# Minibinder design against a bacterial DUF4143 domain-containing protein

The target is a bacterial DUF4143 domain-containing protein, possibly just one domain of it. Its binding site combines an exposed β-strand, nearby loops and a largely hydrophobic helix face.

Target sequence: MDYASAEIDLILEFHGNEKWAIEIKHSSSPKISKGFYIASADIKPHQMFVVYSGSDQFSMGNDIKAISLMGLMHKIIEMDKD

Starting design, a 93-residue minibinder: SLKAIIIVKPDVNFEIPLPGGPATLKVNILSAERDKDGNVVRVEMKLIVIDKNGKEHIEDVTVSDKNPRQLVEIDGHKFLVEKEGKVLVIEIL

Co-folded model of the target and the binder:
Amino acid sequence: MDYASAEIDLILEFHGNEKWAIEIKHSSSPKISKGFYIASADIKPHQMFVVYSGSDQFSMGNDIKAISLMGLMHKIIEMDKD
Amino acid sequence: SLKAIIIVKPDVNFEIPLPGGPATLKVNILSAERDKDGNVVRVEMKLIVIDKNGKEHIEDVTVSDKNPRQLVEIDGHKFLVEKEGKVLVIEIL
Repeated sequence: MDYASAEIDLILEFHGNEKWAIEIKHSSSPKISKGFYIASADIKPHQMFVVYSGSDQFSMGNDIKAISLMGLMHKIIEMDKD
Repeated sequence: SLKAIIIVKPDVNFEIPLPGGPATLKVNILSAERDKDGNVVRVEMKLIVIDKNGKEHIEDVTVSDKNPRQLVEIDGHKFLVEKEGKVLVIEIL
């Protein structure tokens, strides 16, 4: 497997070929890097998240969601129950 | 199964839940070496399983060109850790 794009911090691959692309930020004001957009176009993930230090989940546009680490962990657990 | 594909950057730390939770895996990248093309040559890391009681079970793991793939077991949880091209891959078995 060749993930030639070093612009995505974390890719989670679940059963059934579902892929999530995740950018990890240490900021309460998340921003999406240009590299993340480029790499995501190549990988075509089903979900795109930016993990940040805030507590809310909200849309950042372009089907990208800002989410807390705890919120992301909850969503991962929901996927694992399949 | 869950596969985490990680872009190796200095001081990157993250946590993911393990199947059958509530245990979690925390990955702490300690050092990384890349060649001139950006391909991973060597990564030193700590893999930390945090069990349901909050107790940490720690293994020091190194993947490199000479040992690019390892099966690691921590507190009954098995992981396949490998380097591939520009990334680190951890598969939760």

All structures and binding effects here are computed, not measured. Each trial mutates the best design so far and is compared with it.

At the start, the binder's first strand pairs with the target's: binder Lys3, Ile5 and Ile7 form backbone hydrogen bonds with target Glu13, Ile11 and Asp9, respectively. Binder Lys9 forms a salt bridge with Asp9, and the binder's second strand reaches the helix.

## Trial 1: L2R, F14Y, T24F

With L2R, F14Y and T24F, the binder is predicted to bind the target less readily. Originally, binder Leu2 rests against target Leu12 and Phe14, binder Phe14 against target Leu10, and binder Thr24 against target Met73. The variant cannot be placed reliably. Added charge or bulk at these hydrophobic contacts may be responsible, but no mutation is isolated.

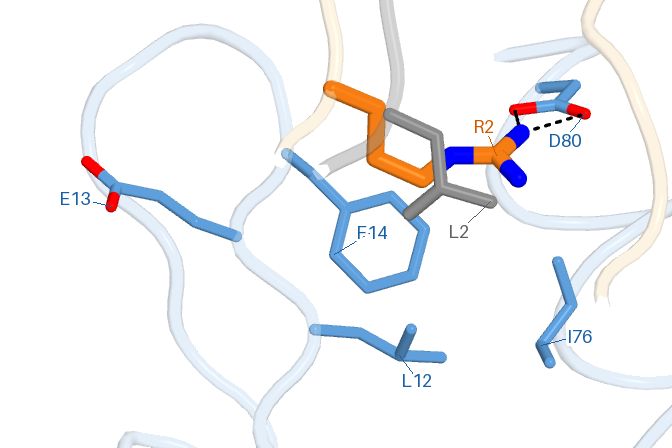
L2R near target Leu12, Phe14 and Ile76, with the old side chain gray, the new one orange and target residues blue. The close-ups each come from a single predicted structure, whose polar contacts are dashed; only those that persist from model to model count as bonds in the text.

## Trial 2: F14L

If F14L is applied, predicted binding stays about flat. Leucine at this second-strand position only grazes target Leu10 and Ile24. Binder Glu15 picks up target Leu69, while binder Ile7 and Pro17 lose target Ala6 and Ile77, respectively. The aromatic ring appears dispensable, and the starting design stays.

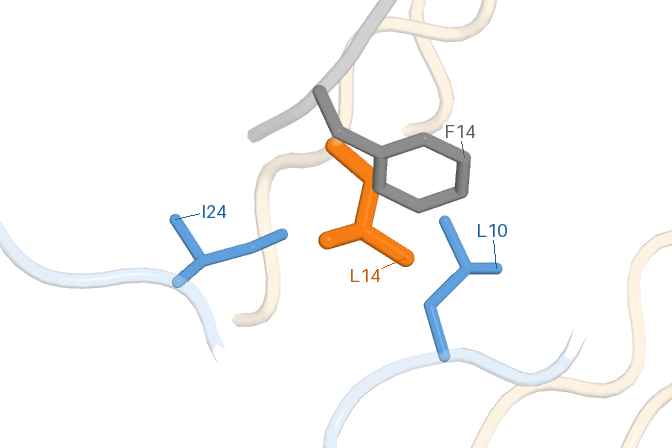
F14L beside target Leu10 and Ile24.

## Trial 3: E84D

Following E84D, computed binding is essentially unaltered. Binder Glu84, in the seventh strand, hydrogen-bonds to the backbone of target Met1, and the shorter aspartate keeps no lasting contact. A bond to a potentially mobile chain end is probably worth little. The mutation is not kept.

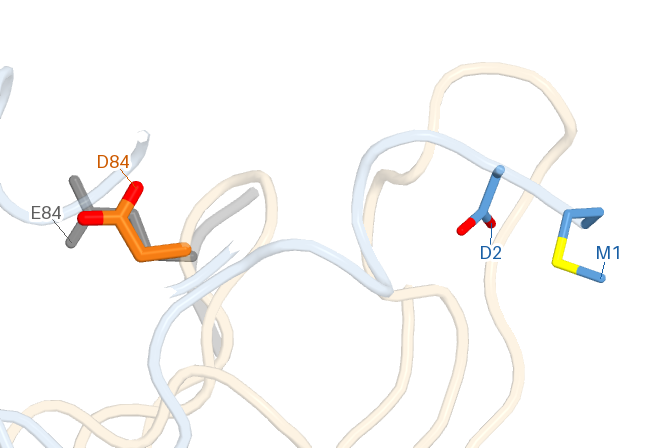
E84D near target Met1 and Asp2.

## Trial 4: L2I, P17Y

Against the target, L2I with P17Y makes for a worse predicted binder. Binder Pro17 ordinarily nestles against Met73, Ile76 and Ile77 of the target helix, whereas the variant has no dependable binding mode. Tyrosine may fit that patch poorly, or β-branched isoleucine may disturb the contact with target Leu12 and Phe14. Both are dropped.

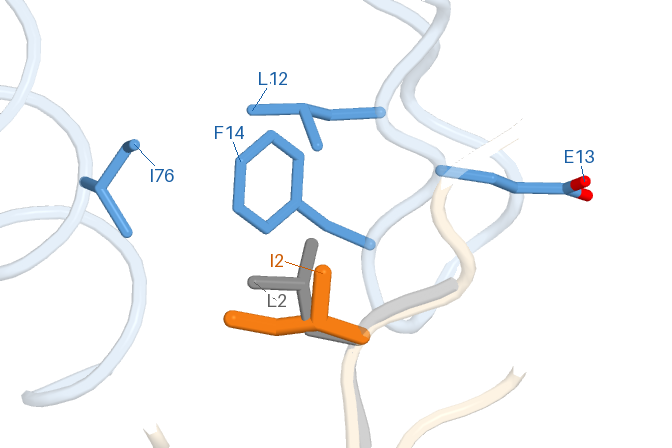
L2I near target Leu12, Phe14 and Ile76.

## Trial 5: F14S

Carrying F14S, the binder is expected to bind much as before. Serine gives up target Leu10 and just brushes target Ile24, but binder Ile16 now meets Leu10. Such compensation may explain why even a small polar residue is tolerated. The starting design remains the best so far.

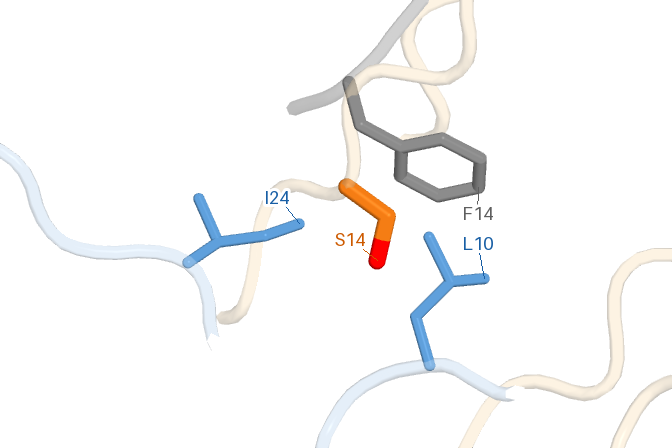
F14S beside target Leu10 and Ile24.

## Trial 6: F14G, P17K

If F14G and P17K are applied, modelled binding goes down. Glycine removes the side chain that meets target Leu10, lysine brings charge to the hydrophobic helix face, and the complex becomes too uncertain to read. Serine's tolerance at position 14 points toward the lysine, though flexible glycine could also weaken the strand. Neither is kept.

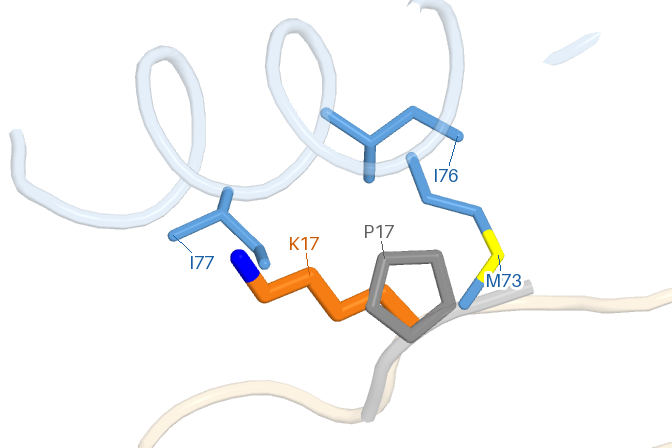
P17K near target Met73, Ile76 and Ile77, with the variant overlaid on the earlier design's pose.

## Trial 7: I7Y

Following I7Y, predicted binding is enhanced. In the loop after the binder's first strand, Ile7 lies against target Ala6 and Ile8. Tyrosine keeps the backbone hydrogen bond to target Asp9 but loses that packing, and binder Pro19 and Val87 lose target Asp80 and Tyr3, respectively. These contacts do not explain the gain. I7Y is carried forward.

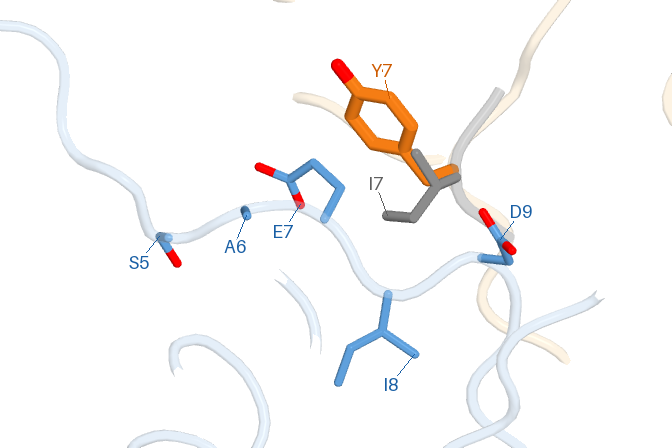
I7Y beside the target segment from Ser5 to Asp9.

## Trial 8: K83L

K83L makes for a virtually unchanged binder in the model. Neither lysine nor leucine at this seventh-strand position holds a contact with the target, so the added hydrophobicity presumably has nothing to engage. Lys83 stays.

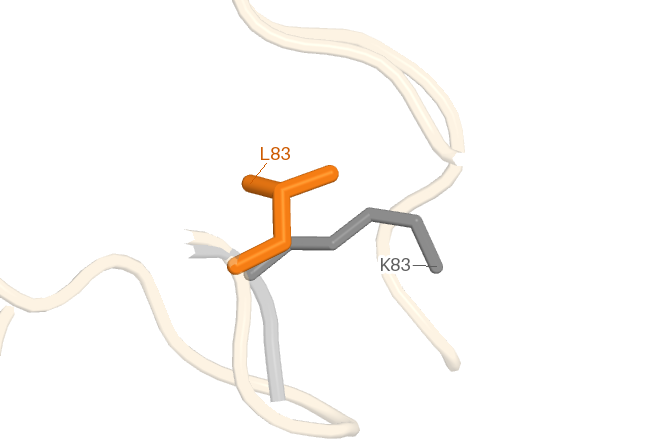
K83L, with no target residue close enough to draw.

## Trial 9: P17K

With P17K alone, the binder is predicted to bind far less readily. Proline's fit against target Met73, Ile76 and Ile77 gives way to a complex with no trustworthy arrangement. A long, charged side chain probably suits this nonpolar surface poorly, and proline's backbone constraint is lost too. Pro17 stays.

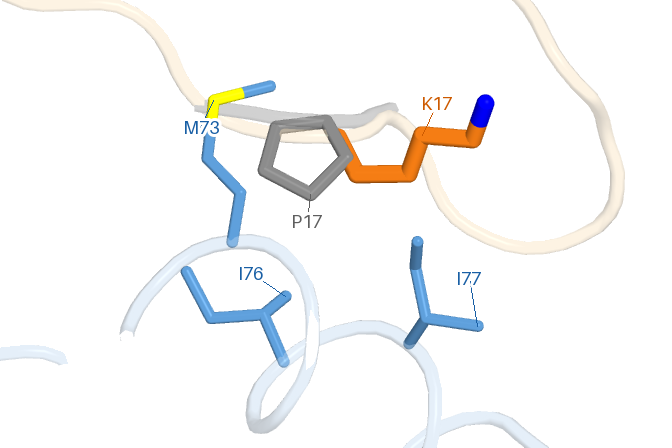
P17K near target Met73, Ile76 and Ile77.

## Trial 10: I5Y

If I5Y is applied, expected binding stays roughly level. Like isoleucine, tyrosine in this first-strand position touches target Ile11 and pairs with its backbone. It also contacts target Tyr3 and hydrogen-bonds to target Glu13. The additions bring no clear benefit, perhaps because an exposed hydrogen bond merely replaces one to water. Ile5 stays.

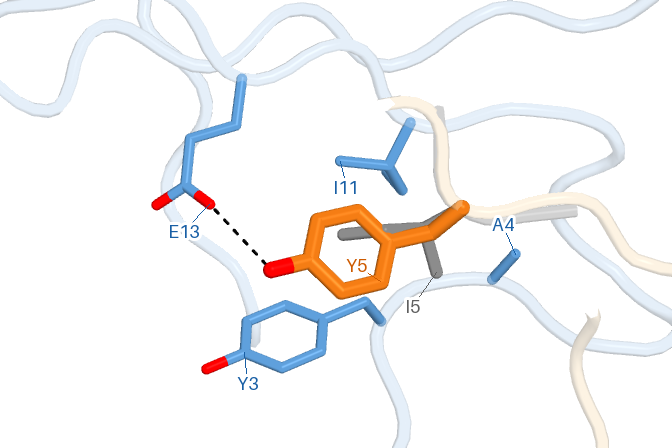
I5Y among target Tyr3, Ala4, Ile11 and Glu13.

## Trial 11: L2I, E15H, L18Y

Following L2I, E15H and L18Y, computed binding is sharply reduced. Beforehand, binder Leu2 sits against target Leu12 and Phe14, binder Glu15 skims target Leu69 and Met73, and binder Leu18 has no regular partner. No convincing complex emerges afterward. L2I has now appeared in two losing combinations, which is suggestive but does not isolate it. All three are discarded.

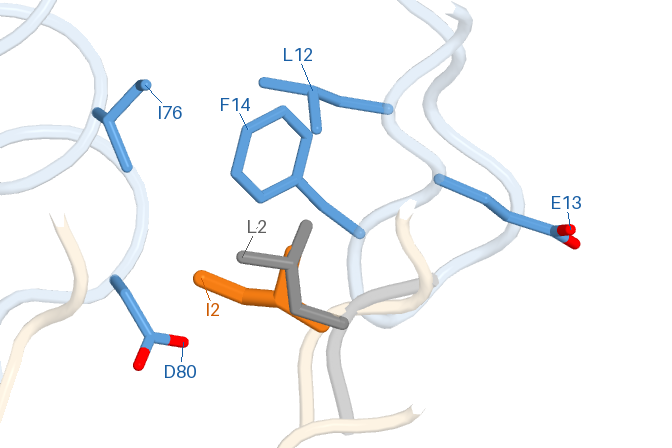
L2I near target Leu12, Phe14 and Ile76.

## Trial 12: A4P, I6V, P17W

Together, A4P, I6V and P17W make for a worse predicted binder. The binder shifts: its Pro4 meets target Phe14, Val6 meets target Leu12, and Trp17 spreads over target Met70, Met73, His74 and Ile77. The backbone bonds from binder Ser1 to target His15 and binder Lys3 to target Glu13 disappear. Proline, lacking an amide hydrogen, may disrupt the first strand, or tryptophan may displace the binder. None is kept.

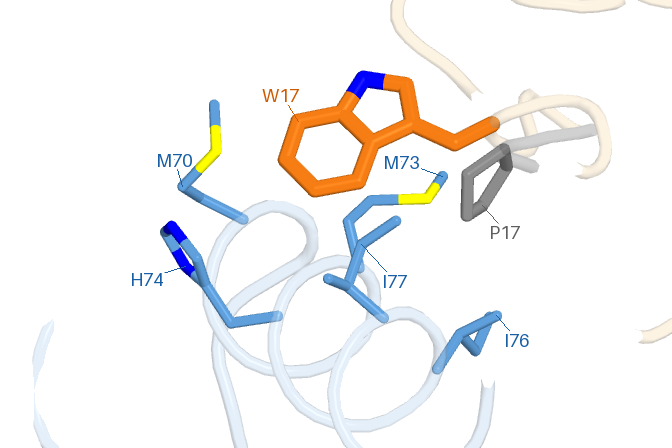
P17W against target Met70, Met73, His74, Ile76 and Ile77.

## Trial 13: I16L, T24S

Carrying I16L and T24S, the binder is expected to bind more readily. Binder position 16, in the second strand, switches from target Ile76 to target Leu12, and binder Phe14 gains target Ile24. In the third strand, binder Ser24 only skims target Met73, as threonine does. Leucine's different branching may seat the second strand better, although the mutations are not tested separately. Both are carried forward.

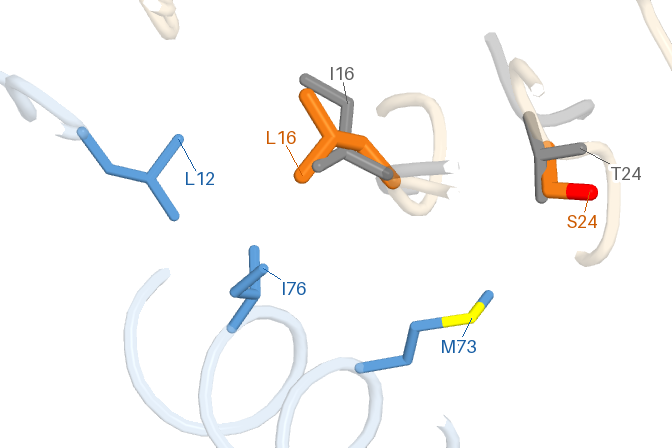
I16L and T24S near target Leu12, Met73 and Ile76.

## Trial 14: P17F

If P17F is applied, predicted binding goes down. Phenylalanine keeps target Met73 and Ile77 but loses Ile76, and a regained hydrogen bond from the backbone of binder Gly20 to target Asp80 does not compensate. Hydrophobicity alone seems insufficient here, suggesting that proline's shape or rigidity matters. Pro17 stays.

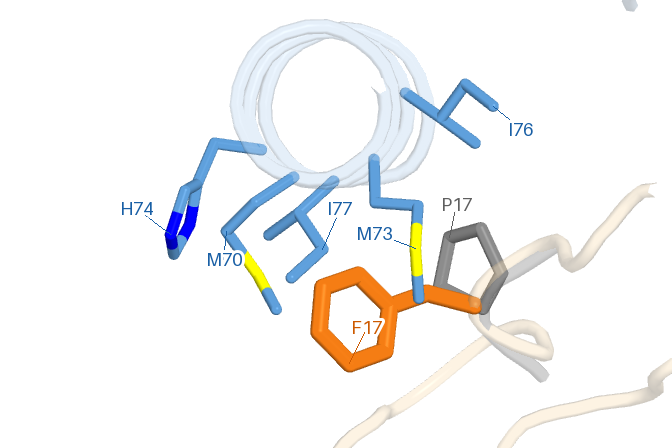
P17F against target Met70, Met73, His74, Ile76 and Ile77.

## Trial 15: E84Q

Following E84Q, modelled binding is effectively unaltered. Binder Glu84 now has only a faint contact with target Met1, and neutral glutamine has none that persists. As with aspartate, the position seems peripheral, and the mutation is not kept.

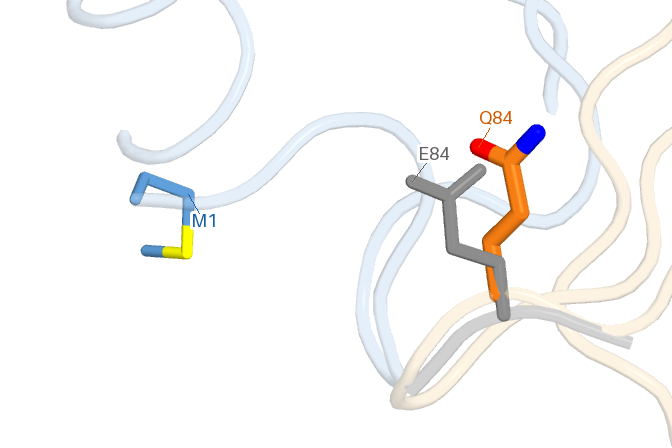
E84Q near target Met1.

## Trial 16: Y7Q, F14W, P17V

Y7Q, F14W and P17V make for a much worse binder in the prediction. Binder Tyr7 in this design lies along target Ala4, Ser5 and Ala6 and pairs with Asp9, while glutamine simply rests against Asp9. Trp14 retains target Leu10 and Ile24, and Val17 loses target Ile76. Losing the backbone bond, the proline or both could account for the drop. All three are dropped.

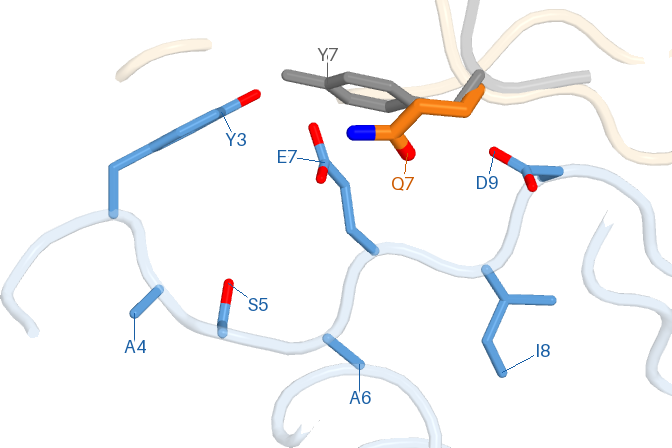
Y7Q beside the target segment from Tyr3 to Asp9.

## Trial 17: V12L, N13S, S64T

With V12L, N13S and S64T, the binder is predicted to bind more readily. In the binder's second strand, Val12 has no lasting contact, whereas the longer leucine reaches target Asp9 and Ile24. Binder Ser13 still grazes Ile24 but loses asparagine's light touch on target His26, and position 64 remains out of contact. The new leucine packing is a plausible, though unisolated, cause. All three are carried forward.

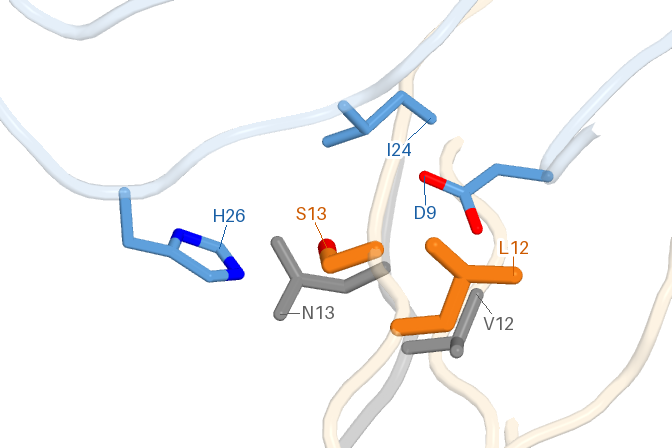
V12L and N13S near target Asp9, Ile24 and His26.

## Trial 18: L16F

If L16F is applied, computed binding falls steeply. Phenylalanine abandons target Leu12 and only brushes target Met73 and Ile76. Binder Leu12 also loses target Asp9, and binder Glu15 loses target Leu69. The rigid ring probably fits poorly between the target's strand and helix, unsettling the binder's second strand. Leu16 stays.

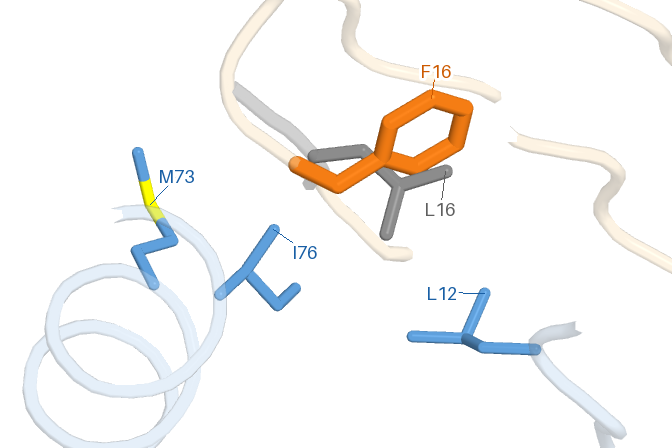
L16F among target Leu12, Met73 and Ile76.

## Trial 19: I6L, Y7N, K9R

Following I6L, Y7N and K9R, expected binding is about the same. Binder Leu6 firms up a weak contact with target Leu10. Asn7 keeps the backbone bond to target Asp9 and adds a bond to the backbone of target Ala6. Arg9 preserves the Asp9 salt bridge and hydrogen-bonds to the backbone of target Ile24. Tyrosine thus seems replaceable in this combination, but none of the mutations is kept.

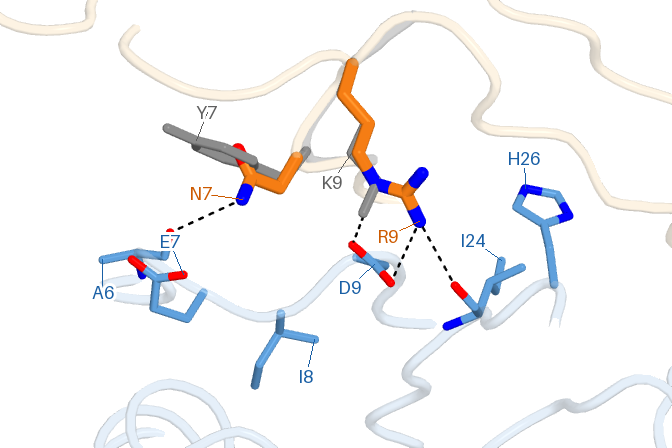
Y7N and K9R near target Ala6, Asp9, Ile24 and His26.

## The final design

The best design overall comes from trial 17 and carries I7Y, V12L, N13S, I16L, T24S and S64T. It is predicted to bind far better than the starting design, with a confidently modelled interface.

Final sequence: SLKAIIYVKPDLSFELPLPGGPASLKVNILSAERDKDGNVVRVEMKLIVIDKNGKEHIEDVTVTDKNPRQLVEIDGHKFLVEKEGKVLVIEIL

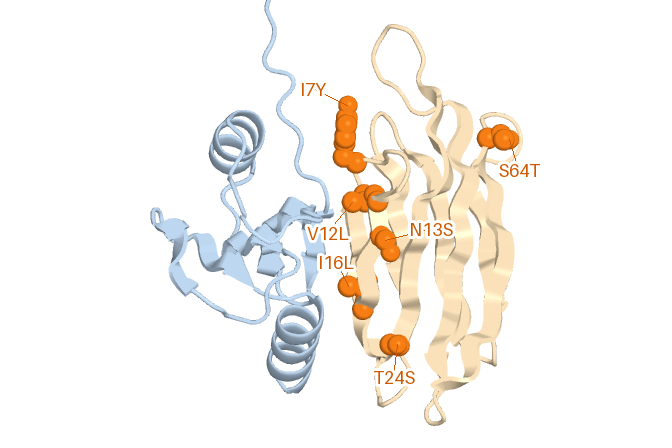
The final complex, with the target pale blue, the binder pale orange and side chains that differ from the start as orange spheres.

## What this target wants from a binder

The predictions favor a binder strand that pairs through positions 3, 5 and 7 with the backbone of target Glu13, Ile11 and Asp9. Binder Leu2 covers target Leu12 and Phe14, and a positive side chain at binder position 9 meets target Asp9. At position 7, tyrosine outperforms isoleucine for reasons the contacts leave unclear.

On the binder's second strand, the best supported preferences are proline at 17, against target Met73, Ile76 and Ile77, and an aliphatic residue at 16, where leucine reaches target Leu12. Leucine at binder position 12, reaching target Asp9 and Ile24, is favored as part of a combination. Binder Glu15 lies against target Leu69 and Met73, and binder Phe14 covers target Leu10 and Ile24, though smaller residues at 14 are tolerated in the starting design.

The predictions argue against replacing Pro17, placing phenylalanine at 16 and, less certainly, altering Leu2 or putting proline in the pairing strand. The changes tried at positions 83 and 84 make little difference, and extra hydrogen bonds alone do not reliably improve predicted binding.